Fitting an antibody Fv to a malonate decarboxylase acyl carrier protein

The binder covers a surface of strands, loops and helices on the malonate decarboxylase acyl carrier protein of Neisseria sp. 3986. All structures and binding outcomes here are predictions, untested by experiment.

Target: MERFSFSMPAAGTARRHAAAGCVASGDLEILLEPAAGGCLHITVMSSVNGGRARWRALFERALSDRAVPAGRVEIHDFGATPGVVRLRLAQIFTEAGV

Starting Fv: VH: DVQLQESGPGLVKPSQSLSLTCTVTGYSIARLRHWNWIRQFPGNELEWMGYIYNDGYIVYNPSLKSRISITRDTSKNQFFLQLNPVTTEDTATYYCARISSVDAEFDYWGQGTLVTVSA VL: DIKMTQSPSLMSASPGEKVTMTCSASSSVTFIYWYQQKPRSSPKPWIYLTSELASGVPARFSGSGSGTSYSLTISSMEAEDAATYYCQQTDGNPYTFGAGTKLEIK

Predicted structure:
Amino acid sequence: MERFSFSMPAAGTARRHAAAGCVASGDLEILLEPAAGGCLHITVMSSVNGGRARWRALFERALSDRAVPAGRVEIHDFGATPGVVRLRLAQIFTEAGV
Amino acid sequence: DVQLQESGPGLVKPSQSLSLTCTVTGYSIARLRHWNWIRQFPGNELEWMGYIYNDGYIVYNPSLKSRISITRDTSKNQFFLQLNPVTTEDTATYYCARISSVDAEFDYWGQGTLVTVSA
Amino acid sequence: DIKMTQSPSLMSASPGEKVTMTCSASSSVTFIYWYQQKPRSSPKPWIYLTSELASGVPARFSGSGSGTSYSLTISSMEAEDAATYYCQQTDGNPYTFGAGTKLEIK
Repeated sequence: MERFSFSMPAAGTARRHAAAGCVASGDLEILLEPAAGGCLHITVMSSVNGGRARWRALFERALSDRAVPAGRVEIHDFGATPGVVRLRLAQIFTEAGV
Repeated sequence: DVQLQESGPGLVKPSQSLSLTCTVTGYSIARLRHWNWIRQFPGNELEWMGYIYNDGYIVYNPSLKSRISITRDTSKNQFFLQLNPVTTEDTATYYCARISSVDAEFDYWGQGTLVTVSA
Repeated sequence: DIKMTQSPSLMSASPGEKVTMTCSASSSVTFIYWYQQKPRSSPKPWIYLTSELASGVPARFSGSGSGTSYSLTISSMEAEDAATYYCQQTDGNPYTFGAGTKLEIK
């Protein structure tokens, strides 16, 4: 089990806490907690070895040119592909009122 | 090779307005980032003053909110600080700085410009 | 405001000594950042996300901590490490810095 942390500059806050995804092979669970501050803090716990650099590149590609809300995101990964990760990120922001 | 450089008057009288420009080269300020002003007092204390993300999202240190304005001109790739009115307590070295996209550190700082507020 | 308290304010170390300085937050924070500043220079990113070394930072530096208690450690002091180190948080508005620890070489 690998654990990685990231922070991204944010604009605005989420309106509510949210959860997306599920505990299943090839998927992930995402929890979002709104918080004050200027950043989205991301923690990833992954059952699959891939290293921090892979996750950093994924977030850079998926999120750097869009606004993200301030708060905390916890990701529990069970082998999700980049496409699934992007889908669940979009779902969590929508459910949180972003 | 992102570079930030502060410019503006080094001497301002009390009760007047302090205005500074940060000129950015090697990166477009129109991208979604926090473009910050940070000052350092003569006793070396650092104070974050605020940032601009885009024209509709600007965040100020609450202690300065009644006196501070941060704006930008994306066509000149510049962002600005205005502090009005000033007192001698506003004497400091003023830095502009950027936050990195994925790890949120202040990764690029200007060289700093000393502003003295004196009668 | 989240107050960041650094200790000690001033310390000295001989070459080769282990150096530890601390940063405490008045309430729990997720991550902290460390900056190195030398005279007549702007602060430089040093450690981000509590424990990750910024580009170009020697491996003798490390950061650790959680919640309200954090530290920066130099495993073996070198003359070039003499500087002031600031910790900083981004959990609250305003972002706040500690008052700094000035580290001198003996």

Numbering is sequential along each chain, with no antibody scheme. Binder residues are marked VH or VL, and unmarked ones are the target's. Each design is built on and compared with the template, the best design so far.

VH R31 forms a salt bridge with target D65, VH Y57 rests on A11 and G12, and VH V102 meets F6, S7, R56 and E60. Would replacing VH R to N at position 31, Y to H at 57 and V to Q at 102 hurt binding? Yes, it is predicted to hurt. The glutamine hydrogen-bonds to E60, but the other two positions lose contact, probably outweighing that gain.

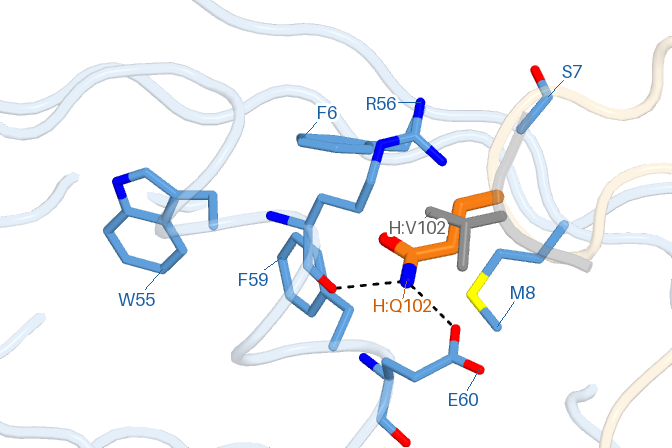
VH V to Q at 102 near target F6, R56 and E60, with the old side chain gray, the new orange and the target blue. Dashes in these pictures mark polar contacts in a single prediction; some don't hold up in repeat predictions, and the text doesn't count them.

VH Y53 lies against A11 and A67, and VL L49 against F6. Do VH Y to H at position 53 and VL L to D at 49 weaken the interaction? Yes, it weakens in the model. The histidine shifts to S64, D65 and R66, and the aspartate pairs with R52. These contacts may not repay the lost nonpolar packing and backbone hydrogen bonds to A10 and G12.

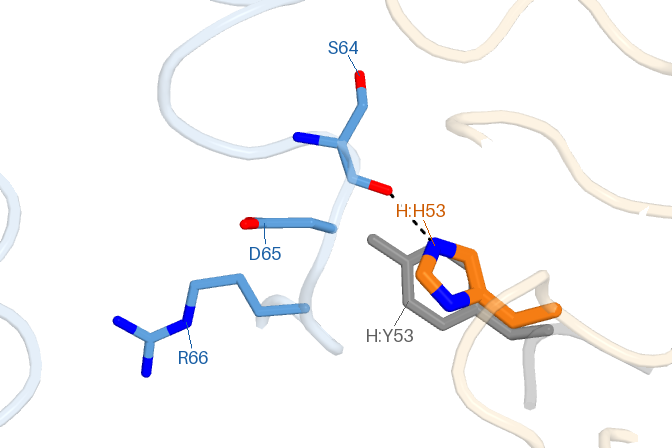
VH Y to H at 53 beside target S64, D65 and R66, with the old binder overlaid on the new pose.

VH H34 touches P9 and G38 and hydrogen-bonds to the A10 backbone, while VL Y95 touches G38. Is binding up, down or flat after VH H to F at position 34 and VL Y to M at 95? Flat, by prediction, so the template stays. The methionine makes no lasting contact. The phenylalanine covers P9, A10 and A11, perhaps offsetting the lost bond.

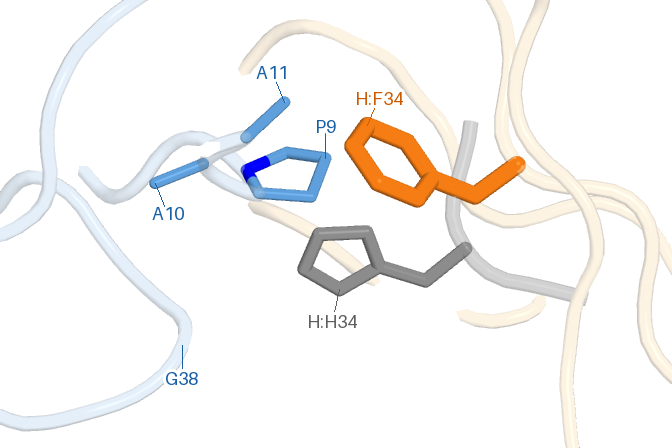
VH H to F at 34 beside target P9, A10 and A11.

VH R31 pairs with D65, VH L32 leans on D65 and R66, and VH D103 pairs with R52 and R56. Is a design with VH R to N at position 31, L to Q at 32 and D to Q at 103 worth making for tighter binding? No, it is expected to bind worse. VH Q32 bonds to the R66 backbone, but the neutral residues at 31 and 103 give up their salt bridges, the likely cost.

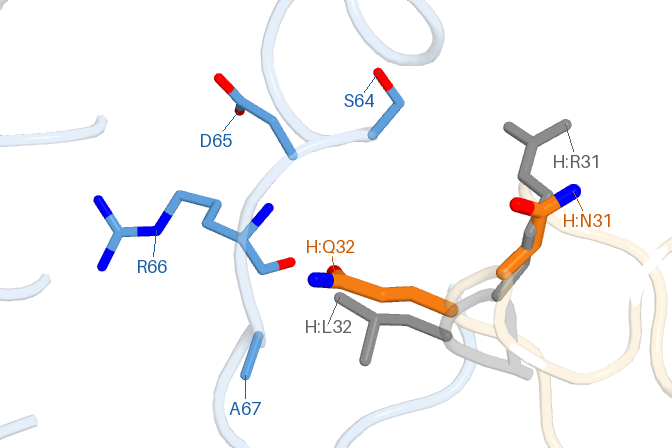
VH L to Q at 32 and R to N at 31 near target D65 and R66.

VH S100 grazes P9, and VH S101 hydrogen-bonds to E60. Do VH S to A at position 100 and S to F at 101 improve on the template? Yes, predicted binding improves, and this becomes the template. The alanine still only grazes P9, but the phenylalanine nestles among M8, E60, L63, S64 and V68, while VH R33 gains a salt bridge with E60. Filling this partly hydrophobic site probably helps, though neither replacement is tried alone.

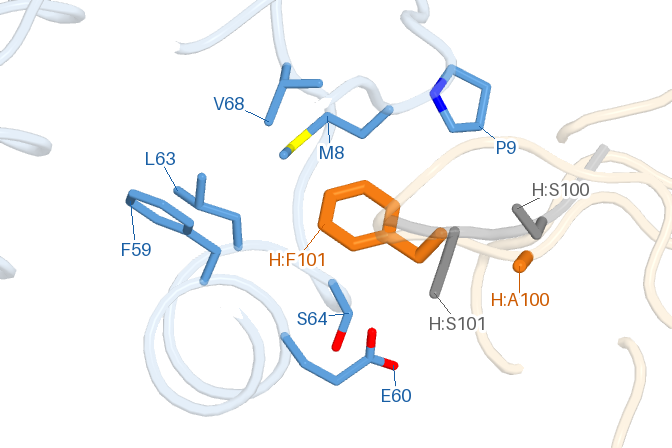
VH S to F at 101 and S to A at 100 near target M8, P9, L63 and V68.

Neither VH G56 nor VL N93 has a lasting target contact. What happens with VH G to T at position 56 and VL N to L at 93? Predicted binding increases, and both enter the template. The threonine stays clear of the target, while the leucine reaches G38, whose lack of a side chain may allow close packing. New hydrogen bonds to the S7, G38 and R66 backbone could also contribute.

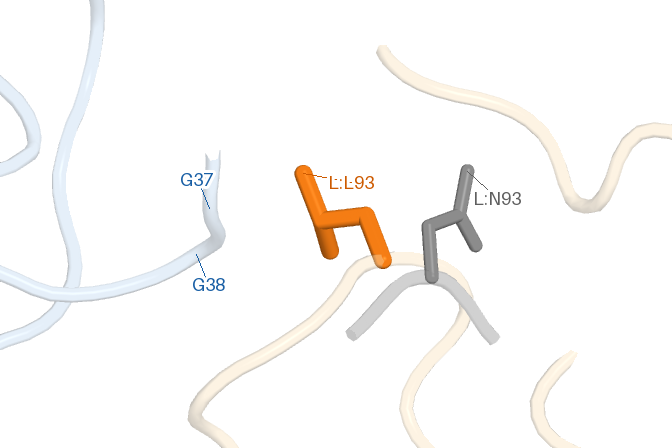
VL N to L at 93 beside target G37 and G38.

VH L32 touches D65 and R66, VH V102 sits against R56, F59 and E60, and VL F31 covers S5 and S7. Would VH L to H at position 32, VH V to K at 102 and VL F to L at 31 hurt? Yes, the predicted loss is large. The histidine bonds to the D65 backbone, but the leucine scarcely reaches S7. The lysine pairs with E60 while losing F59, and VH R33 loses its E60 bridge, suggesting a charge pair merely traded at the expense of packing.

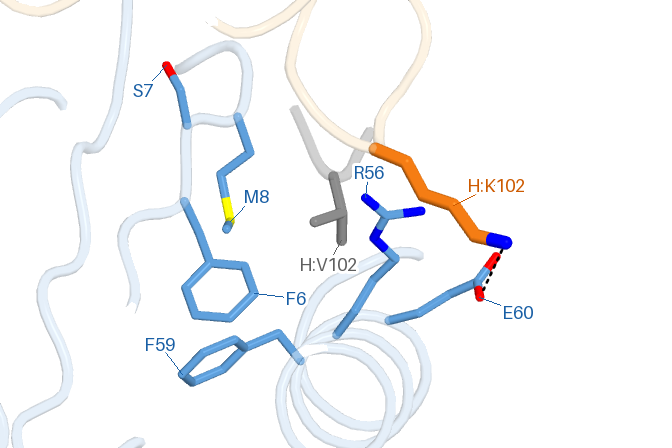
VH V to K at 102 near target R56, F59 and E60.

VH D103 pairs with R52 and R56, and VH A104 touches S7 and M8. Do VH D to K at position 103 and A to S at 104 weaken the interaction? Yes, the modelled interaction weakens. The serine adds hydrogen bonds to S7 and M8, and VL E52 picks up target R52. However, the lysine forfeits both salt bridges and brings positive charge near the arginines, a plausible penalty.

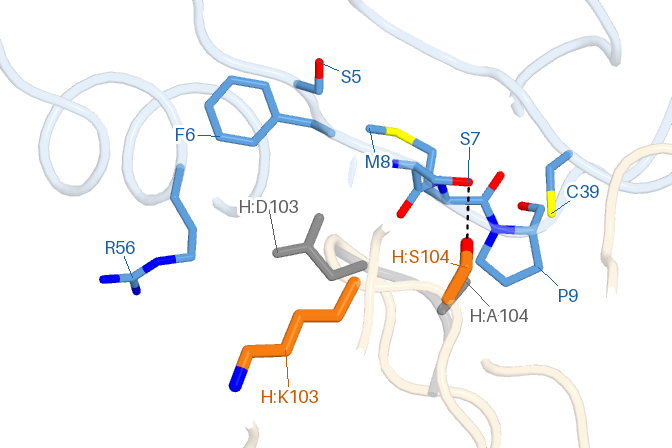
VH A to S at 104 and D to K at 103 near target S7, M8 and R56.

VH H34 and VH I99 touch P9, the histidine also bonds to A10, and VH A104 meets S7 and M8. Is binding up, down or flat after VH H to Y at position 34, I to L at 99 and A to F at 104? Down, by prediction. Tyrosine and leucine keep P9, the A10 bond disappears, and the phenylalanine extends to P9 and C39. Its bulk may shift the binder, since contacts with A11, S64 and R66 also change.

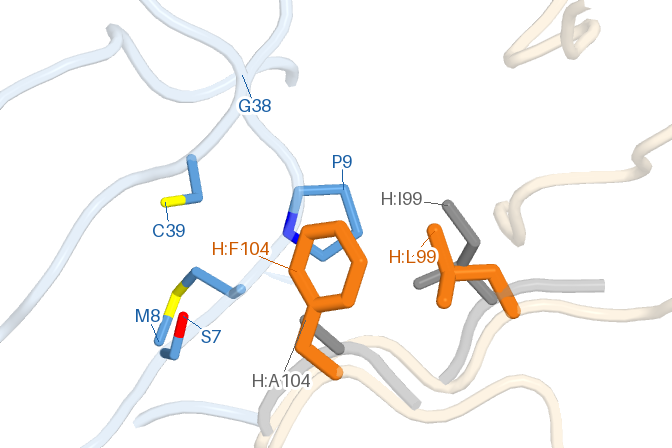
VH A to F at 104 and I to L at 99 near target M8, P9 and C39.

VH D103 bridges R52 and R56, and VL D91 bonds backbone to backbone with G38. Is a design with VH D to E at position 103 and VL D to K at 91 worth making? No, it is expected to bind worse. Those interactions survive, though hydrogen bonds to S7, R66 and R72 are lost. The longer glutamate may fit less well, or the lysine's charge may be unwelcome; the contacts do not settle it.

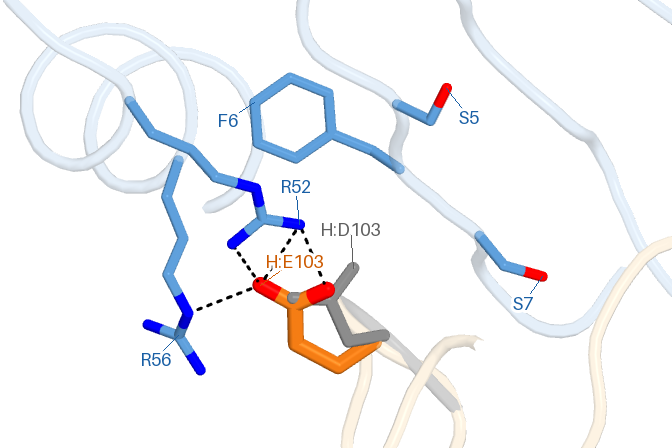
VH D to E at 103 near target S7, R52 and R56.

VH R33 holds E60 and the S64 backbone, VL D91 bonds to G38, and VL Y95 skims P9 and G38. Do VH R to G at position 33, VL D to N at 91 and VL Y to I at 95 improve on the template? No, predicted binding declines sharply. The asparagine bonds to H41 instead, and the glycine and isoleucine make no lasting contact. Losing the arginine's charge and reach is a likely cause.

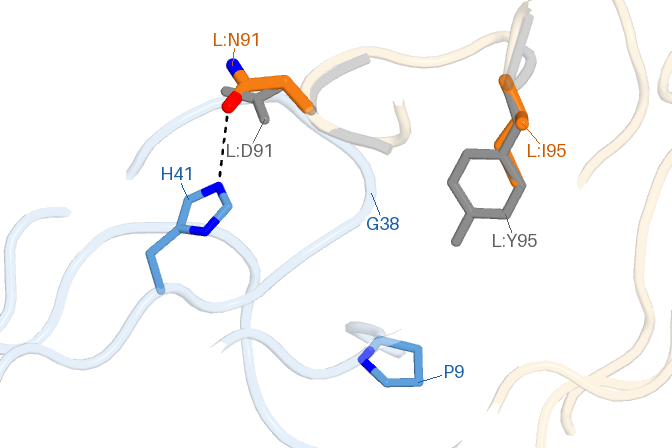
VL D to N at 91 and Y to I at 95 near target P9, G38 and H41.

VH I99 rests on P9, VL T90 brushes G38 and C39, and VL Y95 skims P9 and G38. What happens with VH I to L at position 99, VL T to N at 90 and VL Y to L at 95? Predicted binding increases, and all three join the template. VH L99 keeps P9, VL L95 stands clear, VL N90 settles against C39, and VL D91 gains a bond to H41. A closer fit along this strand may explain the gain.

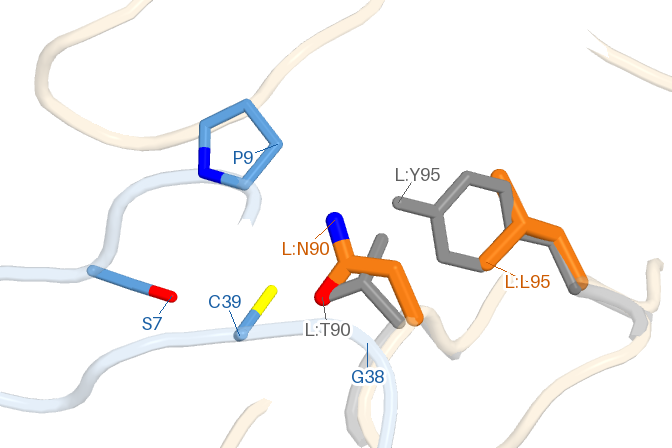
VL T to N at 90 and Y to L at 95 near target G38 and C39.

VH V102 fits against R56, F59 and E60, and VH A104 against M8 and P9. Would VH V to Y at position 102 and A to K at 104 hurt? Yes, they are predicted to hurt badly. The model cannot place the binder reliably, so new contacts are unknown. Two long side chains may simply overcrowd the site.

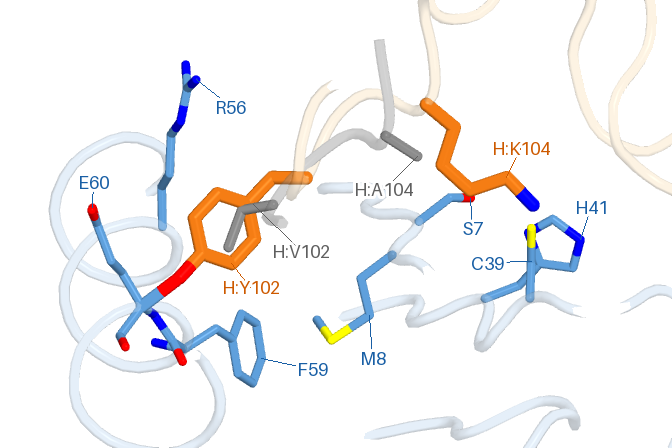
VH V to Y at 102 and A to K at 104 with target M8, R56, F59 and E60.

VL Y48, in the framework, grazes R52, and VL D91 bonds to G38 and H41. Do VL Y to F at position 48 and D to L at 91 weaken the interaction? No, it is essentially unaffected in the model, and the template stays. The phenylalanine still grazes R52. The leucine loses H41 but keeps the G38 backbone bond, which needs no particular side chain.

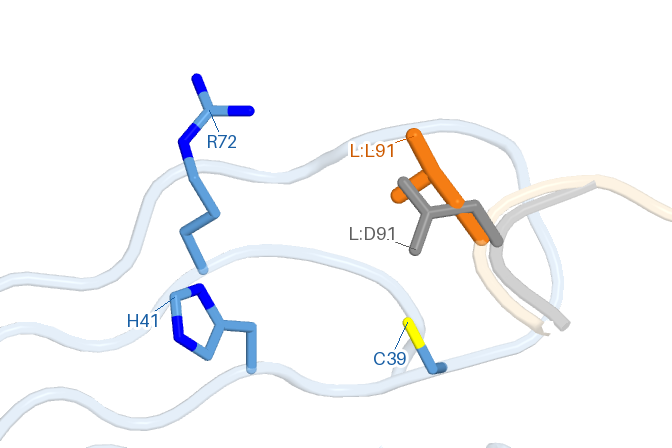
VL D to L at 91 near target C39, H41 and R72.

VH Y57 covers A11 and G12, VH V102 meets R56, F59 and E60, and VH D103 bridges R52 and R56. Is binding up, down or flat after VH Y to F at position 57, V to E at 102 and D to N at 103? Far down, by prediction. The phenylalanine keeps its contacts, but the glutamate sits near the like-charged E60, and the salt bridges from VH 103 and VH R33 vanish. Repulsion and lost charge pairing probably combine.

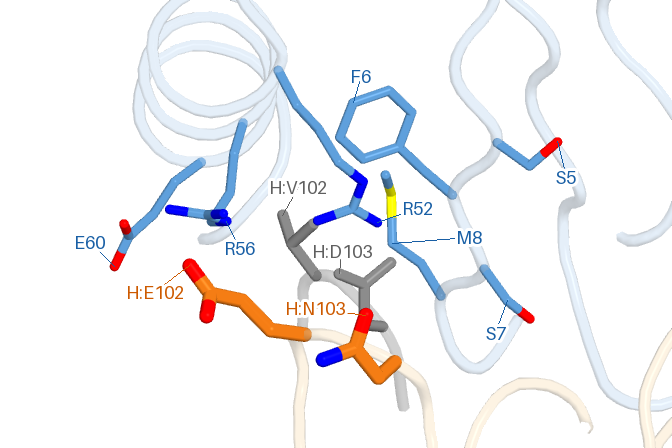
VH V to E at 102 and D to N at 103 near target R52, R56 and E60.

The best design carries VH T56, L99, A100 and F101 with VL N90, L93 and L95. It is predicted to bind far better than the start, with a confidently modelled interface.

Final Fv: VH: DVQLQESGPGLVKPSQSLSLTCTVTGYSIARLRHWNWIRQFPGNELEWMGYIYNDTYIVYNPSLKSRISITRDTSKNQFFLQLNPVTTEDTATYYCARLAFVDAEFDYWGQGTLVTVSA VL: DIKMTQSPSLMSASPGEKVTMTCSASSSVTFIYWYQQKPRSSPKPWIYLTSELASGVPARFSGSGSGTSYSLTISSMEAEDAATYYCQQNDGLPLTFGAGTKLEIK

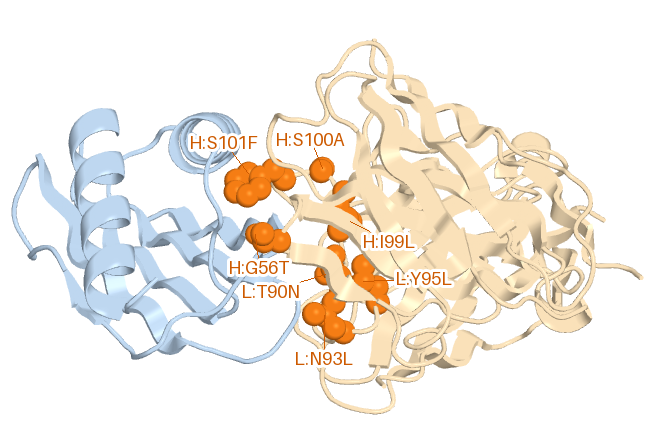
The final complex, with the target pale blue, the binder pale orange and side chains that differ from the start as orange spheres.

Because replacements come in groups, lessons about single positions remain inferences. The predictions favor an interface centered on the third VH loop: an aromatic ring at 101 among target M8, L63 and V68, a compact valine at 102 against F59, an aspartate at 103 facing R52 and R56, and a small alanine at 104. Around it they favor arginine at VH 33 for E60, leucine at VH 99 over P9, and aromatic rings at VH 53, VH 57 and VL 31. VL N90 and VL L93 suit C39 and the neighboring glycines, while VL 95 seems not to need tyrosine.

They disfavor charge or bulk at VH 102, long side chains at VH 104, loss of the acid at VH 103, and trading established packing for an extra polar contact.